# Nanobody mutations against a bacterial acyltransferase

The target was a bacterial acyltransferase.

Target sequence: MWRGLFINWLASSPLLVNPVRASLMRLYGIRTTTNGIRPGCYFAGRDVVIGADTFVNYRCFFDGSAPIRIGKKCGIGMEVLFCTSTHIMGSATERAGHVNPQPITVGDGCWIGARSVILPGVTIGDGCVIGAGAVVNKDCAPNGMYAGVPARRVKELPVED

Starting nanobody, numbered sequentially along the chain: QVQLVESGGGLVQAGGSLRLSCAASGSIFSFSTAGWYRQAPGKQRELVAAILKDDDPYYADSVKGRFTISRDNAKNTVYLQMNSLKPGDTAVYYCNLRIRGLYNHKNYWGQGTQVTVSS

This is the structural model for those sequences.
């Protein structure tokens, strides 16, 4: 427990070059072959997979109370929040009821804009673009641009080379 | 080796119905994302309907209320029920399945099936 927190704080340091940071994250238990993780990222849980050639920009937060799966060749903008924690809605006297963490899946080739929030249970299909500052509360069908709060499909993206 | 077999296309009068099927064959563990795209002559291929997991399917605005996507995981098959067809629905329809293999997920495309809606 404390060792994991120490490694996570040490790995966030801007004094580390990217491959060293990635190695510390792998020691912590993050499954990835990418070395493209920028400083300041925090992994609260270990059940995180980051695909090959994916880039993770500064200060992203990976909740990890349920599985987080990110595909290959994604660009993750700075300060993206992957939130897997949630509750069954309780009574008027305690709305945050029984804990109910839900996984997040991001497909291949996605571009997740800075400061977006990916909510529990969301699946983002391959080839999506998520606009900066979006709150993604529903699954995103492939090859679309999603933006806003809550995020909605605002543009069809090409599927052909 | 995975192959997609599409069926159910054809010629139909406006107001009619068709049901497209897309079956995956070969060694697969599961498929996650399933979708139907269409391409009319001279136009970009566009997403018509999709299922990513198990609920809340996506539909393009032009087909909402008329088309229904469904899946049968036991048969590794995806369906598109097309009701109240219009001449503007005329296109080649392609299924797209994101299939979990031994190594990776991979997207597979069908060969396409022609749907023609006459007035």
């Amino acid at each position: 427990m404390w060792r994991g927190l120490f490694i996570n704080w040490l790995a966030s340091s801007p004094l580390l070059v990217n491959p060293v940071r990635a190695s510390l994250m792998r020691l912590y238990g993050i499954r990835t072959t990418t070395n493209g993780i920028r400083p300041g990222c925090y992994f609260a849980g270990r059940d995180v997979v980051i695909g090959a050639d994916t880039f993770v920009n500064y200060r992203c937060f990976f909740d990890g109370s349920a599985p987080i799966r990110i595909g290959k060749k994604c660009g993750i903008g700075m300060e993206v929040l992957f939130c897997t924690s949630t509750h069954i809605m309780g009574s008027a006297t305690e709305r945050a009821g029984h804990v109910n963490p839900q996984p997040i899946t991001v497909g291949d080739g996605c571009w997740i804009g800075a400061r977006s929030v990916i909510l529990p249970g969301v699946t983002i299909g391959d080839g999506c673009v998520i606009g900066a500052g979006a709150v993604v509360n529903k699954d995103c069908a492939p090859n679309g641009m999603y933006a806003g709060v809550p995020a909605r499909r605002v543009k069809e993206l090409p599927v052909e080379d | 080796q995975v192959q997609l077999v599409e069926s159910g296309g054809g010629l139909v009068q406006a107001g009619g119905s068709l049901r497209l099927s897309c079956a995956a064959s070969g060694s697969i563990f599961s498929f996650s994302t399933a979708g139907w795209y269409r391409q009319a002559p001279g136009k970009q291929r566009e997403l018509v309907a999709a299922i990513l997991k198990d609920d809340d399917p996506y539909y393009a605005d032009s087909v909402k209320g008329r088309f229904t996507i469904s899946r049968d995981n036991a048969k590794n098959t995806v369906y598109l029920q097309m009701n109240s067809l219009k001449p503007g629905d005329t296109a080649v329809y392609y299924c797209n399945l994101r299939i979990r293999g031994l190594y990776n997920h991979k997207n597979y495309w069908g060969q396409g099936t022609q749907v023609t809606v006459s007035s």

All structures and binding effects here were computed rather than measured, and may be mistaken.

## 1. F31I/K53P

As long as F31I/K53P was included, the nanobody was predicted to fall far short of the starting design. Its Lys53, in CDR2, had hydrogen-bonded to the target's Gly121 backbone, lain against Thr123 and formed a salt bridge with Asp139, whereas Phe31 in CDR1 had no steady partner. The mutant could not be placed with confidence. Proline lacks lysine's reach and charge, making it the likelier culprit, although the two mutations were not separated. Neither was kept.

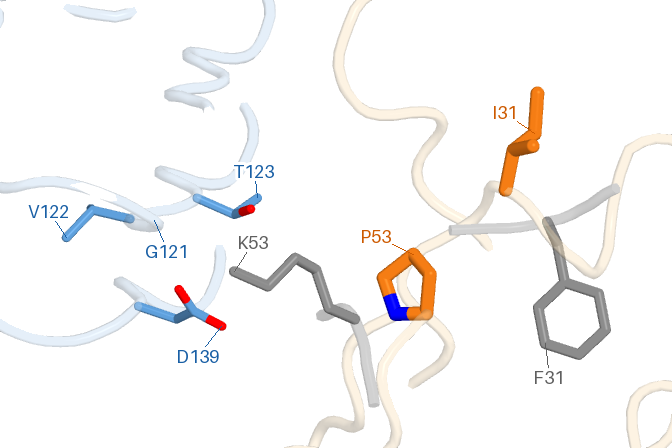
K53P and F31I laid onto the earlier pose, with old side chains in gray, new ones in orange, and target Gly121, Thr123 and Asp139 in blue. Throughout, dashed lines are the polar contacts of just the one model drawn; only those that persist from model to model count as bonds in the text.

## 2. D56K/N107P

With D56K/N107P, the nanobody ranked far below the start as a predicted binder. Asn107 in CDR3 had hydrogen-bonded to target Asp126, while Asp56 in CDR2 made no lasting contact. No reliable pose emerged. Proline cannot donate that bond and restricts the backbone, though the charge reversal in CDR2 may also have contributed.

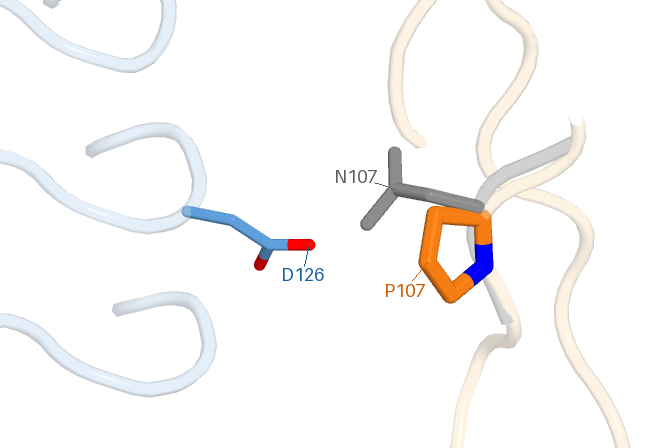
N107P laid onto the earlier pose, beside target Asp126.

## 3. L52F/D56G

The prediction for L52F/D56G against the target was strongly unfavorable. Leu52 in CDR2 had rested on target Thr123 and Ala141, and the mutant had no well-defined position. A rigid phenyl ring may have suited that spot less well than leucine, or glycine at binder position 56 may have loosened the loop.

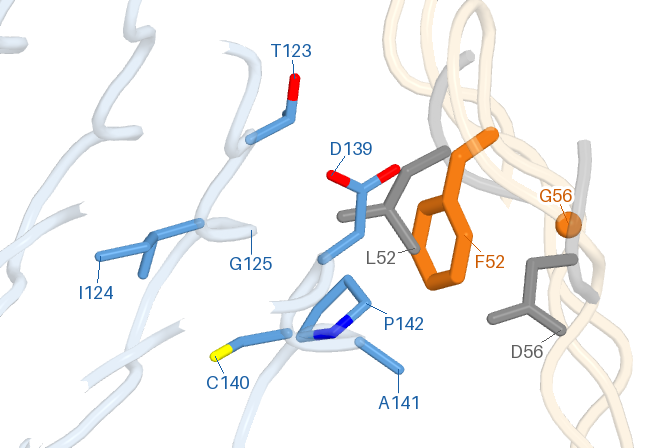
L52F and D56G laid onto the earlier pose, with target Thr123, Asp139 and Ala141.

## 4. Y58S/R98V

Against the target, Y58S/R98V made for a much worse predicted binder than the start. Tyr58 in CDR2 had lain against target Ala141 and Arg153, and Arg98 in CDR3 had formed a salt bridge with target Asp126. The mutations removed both a broad ring and a positive charge, leaving no dependable model of the complex. The cost could not be assigned to either alone.

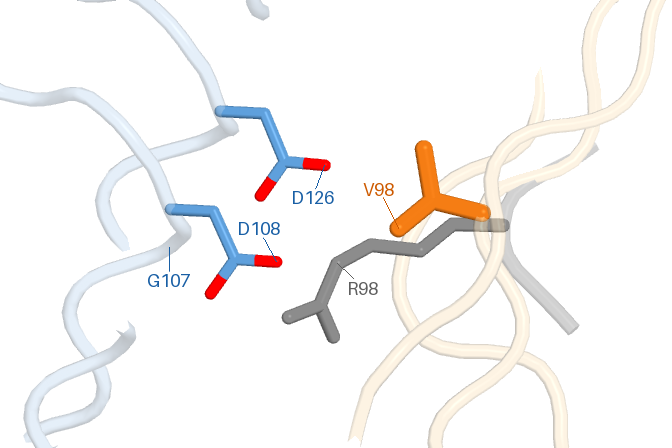
R98V laid onto the earlier pose, near target Asp108 and Asp126.

## 5. D55T/Y58R

D55T/Y58R sharply weakened predicted binding. Asp55 in CDR2 had no regular contact to lose, so suspicion fell on the binder's Tyr58. A flexible, positive arginine would plausibly be a poor substitute for a ring resting on target Ala141 and Arg153, but the new pose was too uncertain to confirm this. The start remained the best design so far.

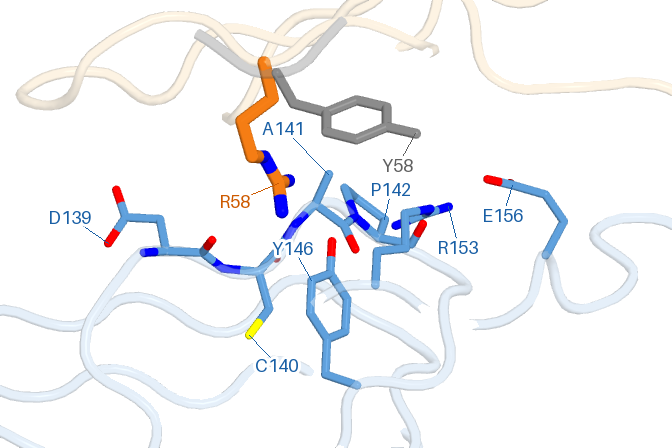
Y58R laid onto the earlier pose, with target Ala141, Arg153 and Glu156.

## 6. T33Y/D55E

So long as it carried T33Y/D55E, the nanobody was expected to underperform the start by a wide margin. Thr33 in CDR1 had touched target Pro142, and the mutant found no convincing placement. Since D55E only lengthened an acidic side chain with no steady partner, the simpler inference was that tyrosine was too bulky for threonine's place.

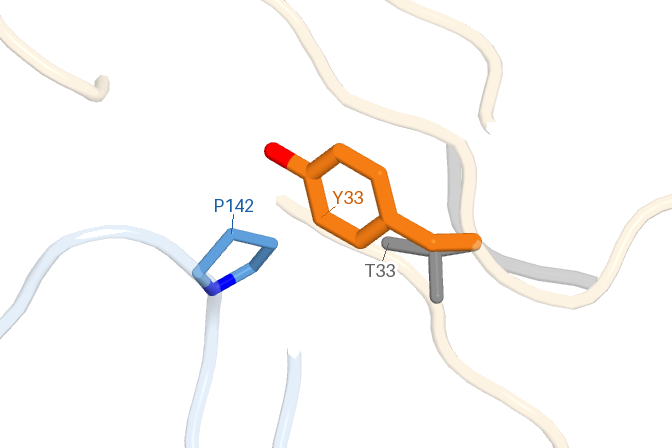
T33Y laid onto the earlier pose, next to target Pro142.

## 7. D56E/N107H

With D56E/N107H, the design fell far below the start in predicted binding. The one steady contact at stake was the hydrogen bond from binder Asn107 to target Asp126. Histidine can also donate a hydrogen bond, but its ring presents the donor differently. That geometry may have mattered, although no trustworthy pose was available to show it.

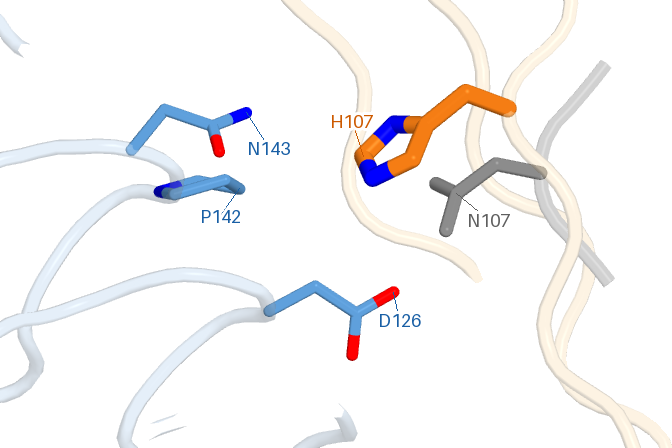
N107H with target Asp126, Pro142 and Asn143.

## 8. K53N/Y58H

For K53N/Y58H, the computed effect on binding was heavily unfavorable. Both CDR2 residues had been engaged, Lys53 with target Gly121, Thr123 and Asp139, and Tyr58 with target Ala141 and Arg153. Asparagine cannot form lysine's salt bridge, and histidine offers a smaller, more polar ring than tyrosine. Either could explain why the mutant lacked a settled pose.

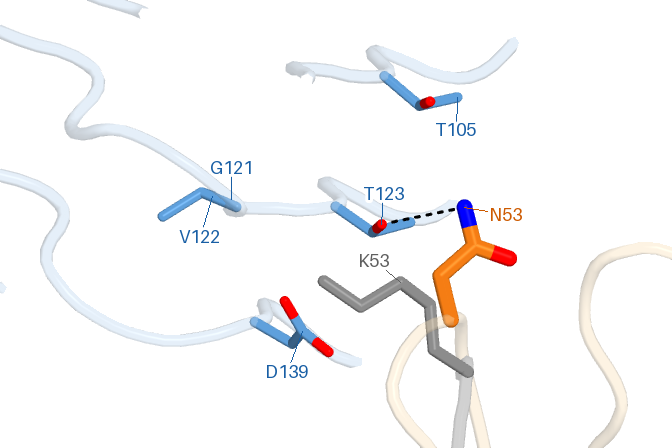
K53N with target Gly121, Thr123 and Asp139.

## 9. L52K/D56W

L52K/D56W made for a far poorer modelled binder than the start. Lysine put a flexible, charged chain where the binder's compact Leu52 had met target Thr123 and Ala141, while tryptophan added bulk at a CDR2 position without stable contacts. Loss of leucine's fit seemed a reasonable explanation, but the new contacts could not be established.

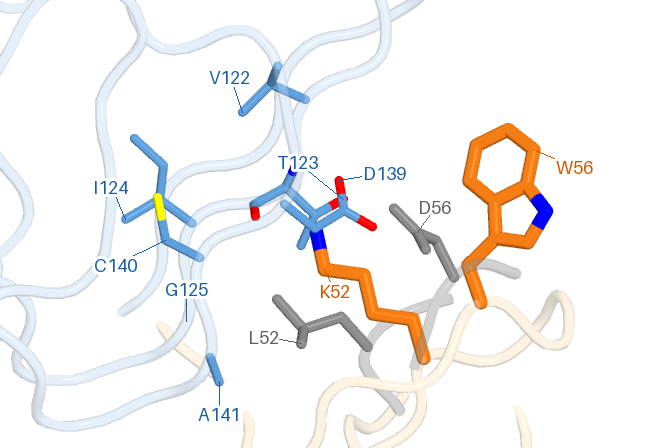
L52K and D56W laid onto the earlier pose, with target Thr123, Asp139 and Ala141.

## 10. A50V/N107R

A50V/N107R greatly weakened predicted binding. Ala50 in CDR2 had only grazed target Ala141, and Asn107 in CDR3 had bonded to target Asp126. Arginine might look a natural partner for that aspartate, yet no credible complex resulted. It may have been too long to reproduce asparagine's bond, or valine may have crowded the interface.

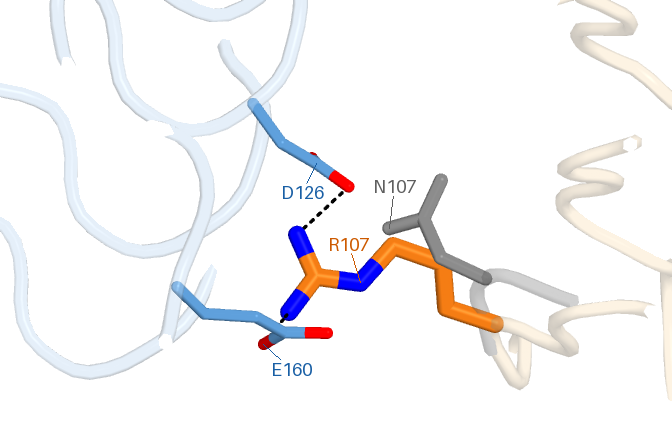
N107R with target Asp126 and Glu160.

## 11. K53R/Y58W

As long as K53R/Y58W was present, the nanobody was predicted to trail the start badly. These were conservative mutations, retaining a positive charge for target Asp139 and an aromatic ring for target Ala141 and Arg153. Even so, the pose became uncertain, suggesting that at least one of these CDR2 positions depended on exact shape as well as chemical class.

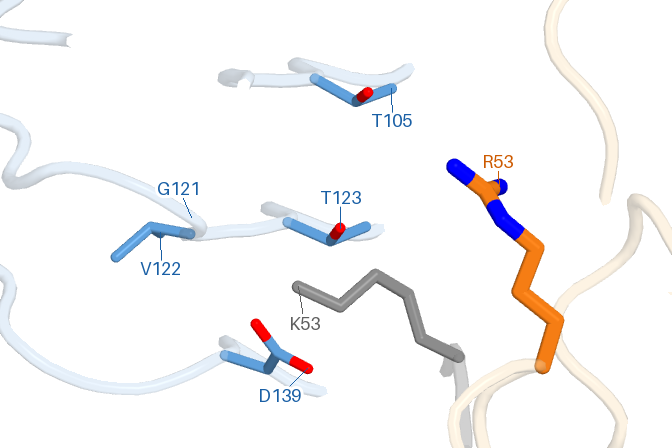
K53R laid onto the earlier pose, near target Gly121, Thr123 and Asp139.

## 12. D55E/Y58K

The predicted verdict on D55E/Y58K was strongly unfavorable. Binder position 55 kept its charge, while position 58 lost the ring that had covered target Ala141 and Arg153. Lysine offers no comparable flat surface, which may be why this mutant could not be positioned reliably.

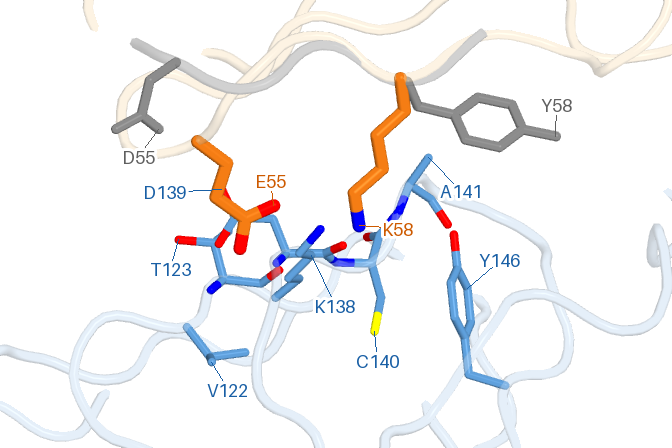
Y58K and D55E laid onto the earlier pose, with target Lys138, Asp139 and Ala141.

## 13. L52N/Y58W

Against the target, L52N/Y58W made for a much weaker predicted binder, and the start was still the best design so far. Both original CDR2 side chains had leaned on target Ala141, and no clear pose survived their replacement. Polar asparagine probably matched leucine's packing poorly, and tryptophan may not have fitted where tyrosine did.

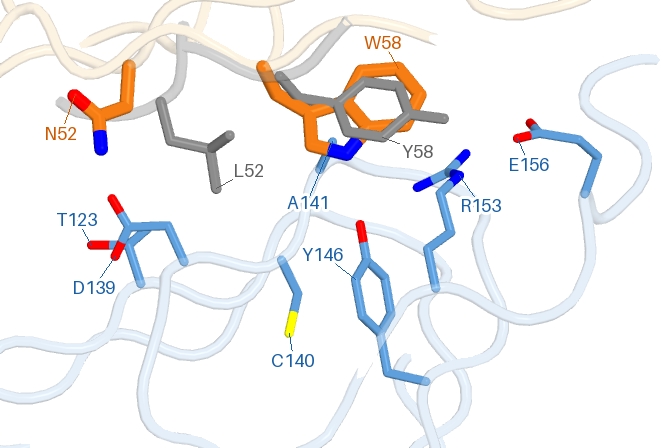
L52N and Y58W laid onto the earlier pose, with target Thr123, Ala141 and Arg153.

## 14. R98M/Y103R

R98M/Y103R strengthened predicted binding relative to the start, and both CDR3 mutations were carried forward. Binder Arg98 had paired with target Asp126. In a shifted pose, Met98 instead settled against target Thr123, Gly125, Cys140 and Pro142. A flexible, nonpolar side chain plausibly suited this uncharged patch well enough to repay the lost salt bridge.

Binder Tyr103 had lacked a steady partner, and its replacement, Arg103, sat near target Arg31. That meeting of like charges did not explain the gain, so methionine seemed the likelier contributor, though it was never tested alone.

The shift also rearranged other contacts. Binder Thr33 left target Pro142 to hydrogen-bond with Asp139, framework Tyr37 left target Val159 to bond with the Pro142 backbone, and binder Leu52 traded target Thr123 for Lys138.

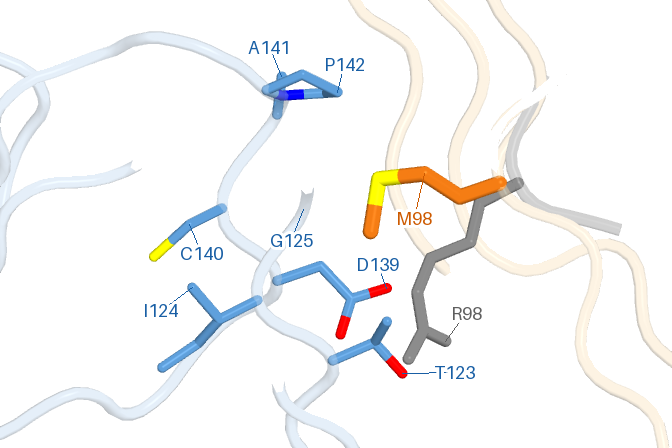
R98M with the old binder laid onto the new pose, among target Thr123, Gly125, Cys140 and Pro142.

## 15. S32L/T33I

With S32L/T33I included, the nanobody was predicted to far outbind the best design so far, and both CDR1 mutations were kept. Binder Ser32 had only brushed target Thr123 and Asp139, whereas Leu32 rested on target Thr105. Binder Ile33 gave up threonine's hydrogen bond to target Asp139 and sat against Thr123 and Pro142.

Isoleucine keeps threonine's branched shape while adding nonpolar surface, without the bulk of the tyrosine tried earlier. Better hydrophobic packing was therefore a plausible explanation, though the share of each mutation was unknown.

The pose moved again. Framework Tyr37 returned to target Val159 and lost its backbone bond, framework Leu47 moved from target Arg153 to Pro142, and framework Glu46 lost contact with target Glu156. Binder Leu52 gained contact with target Asp139.

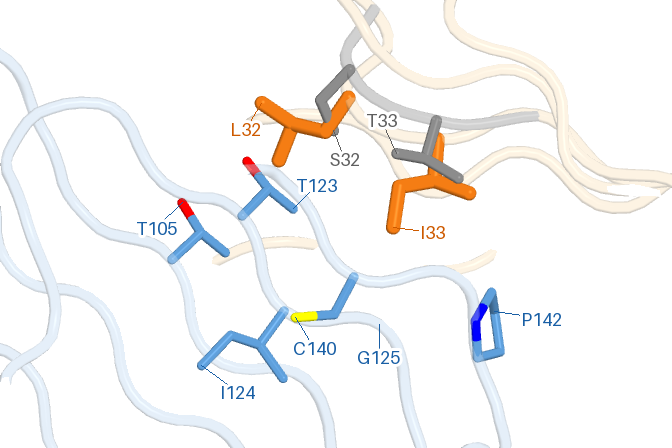
T33I and S32L with the old binder laid onto the new pose, near target Thr105, Thr123 and Pro142.

## The final design and the target's preferences

The best design overall carried S32L/T33I/R98M/Y103R. It had a confidently modelled interface and was predicted to bind far better than the start.

Final sequence: QVQLVESGGGLVQAGGSLRLSCAASGSIFSFLIAGWYRQAPGKQRELVAAILKDDDPYYADSVKGRFTISRDNAKNTVYLQMNSLKPGDTAVYYCNLMIRGLRNHKNYWGQGTQVTVSS

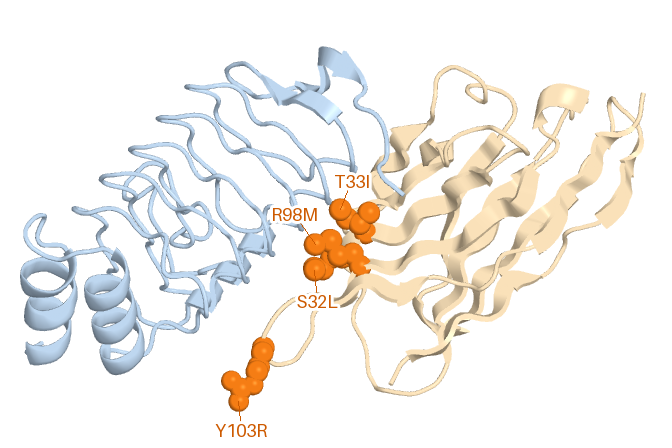
The whole final complex, with the target in pale blue, the binder in pale orange, and side chains that differ from the start as orange spheres.

The predictions favored medium-sized nonpolar side chains at binder positions 32, 33 and 98: leucine on target Thr105, isoleucine on target Thr123 and Pro142, and methionine on target Thr123. Framework Tyr37 and Leu47 extended this packing over target Val159 and Pro142, respectively.

In CDR2, they favored keeping Leu52 against target Asp139 and Ala141, and Lys53 for its bonds to target Asp139 and the Gly121 backbone. Binder Tyr58 supplied a ring against target Ala141 and Arg153, along with a hydrogen bond to Glu156.

CDR3 contributed a set of hydrogen bonds in the final model: Asn107 to target Asp126, His105 to target Asp108, Asn104 to the target's Ile70 backbone, and the Arg103 backbone to target Arg69. Two like-charge pairings remained, binder Arg103 near target Arg31 and binder Asp54 near target Asp139, and neither was shown to help.

The predictions argued against a large ring at binder position 33 and against replacing Leu52, Lys53, Tyr58 or Asn107, even with similar residues. Those cautions came from paired mutations of the starting design, so they marked likely sensitivities without isolating any single residue's role.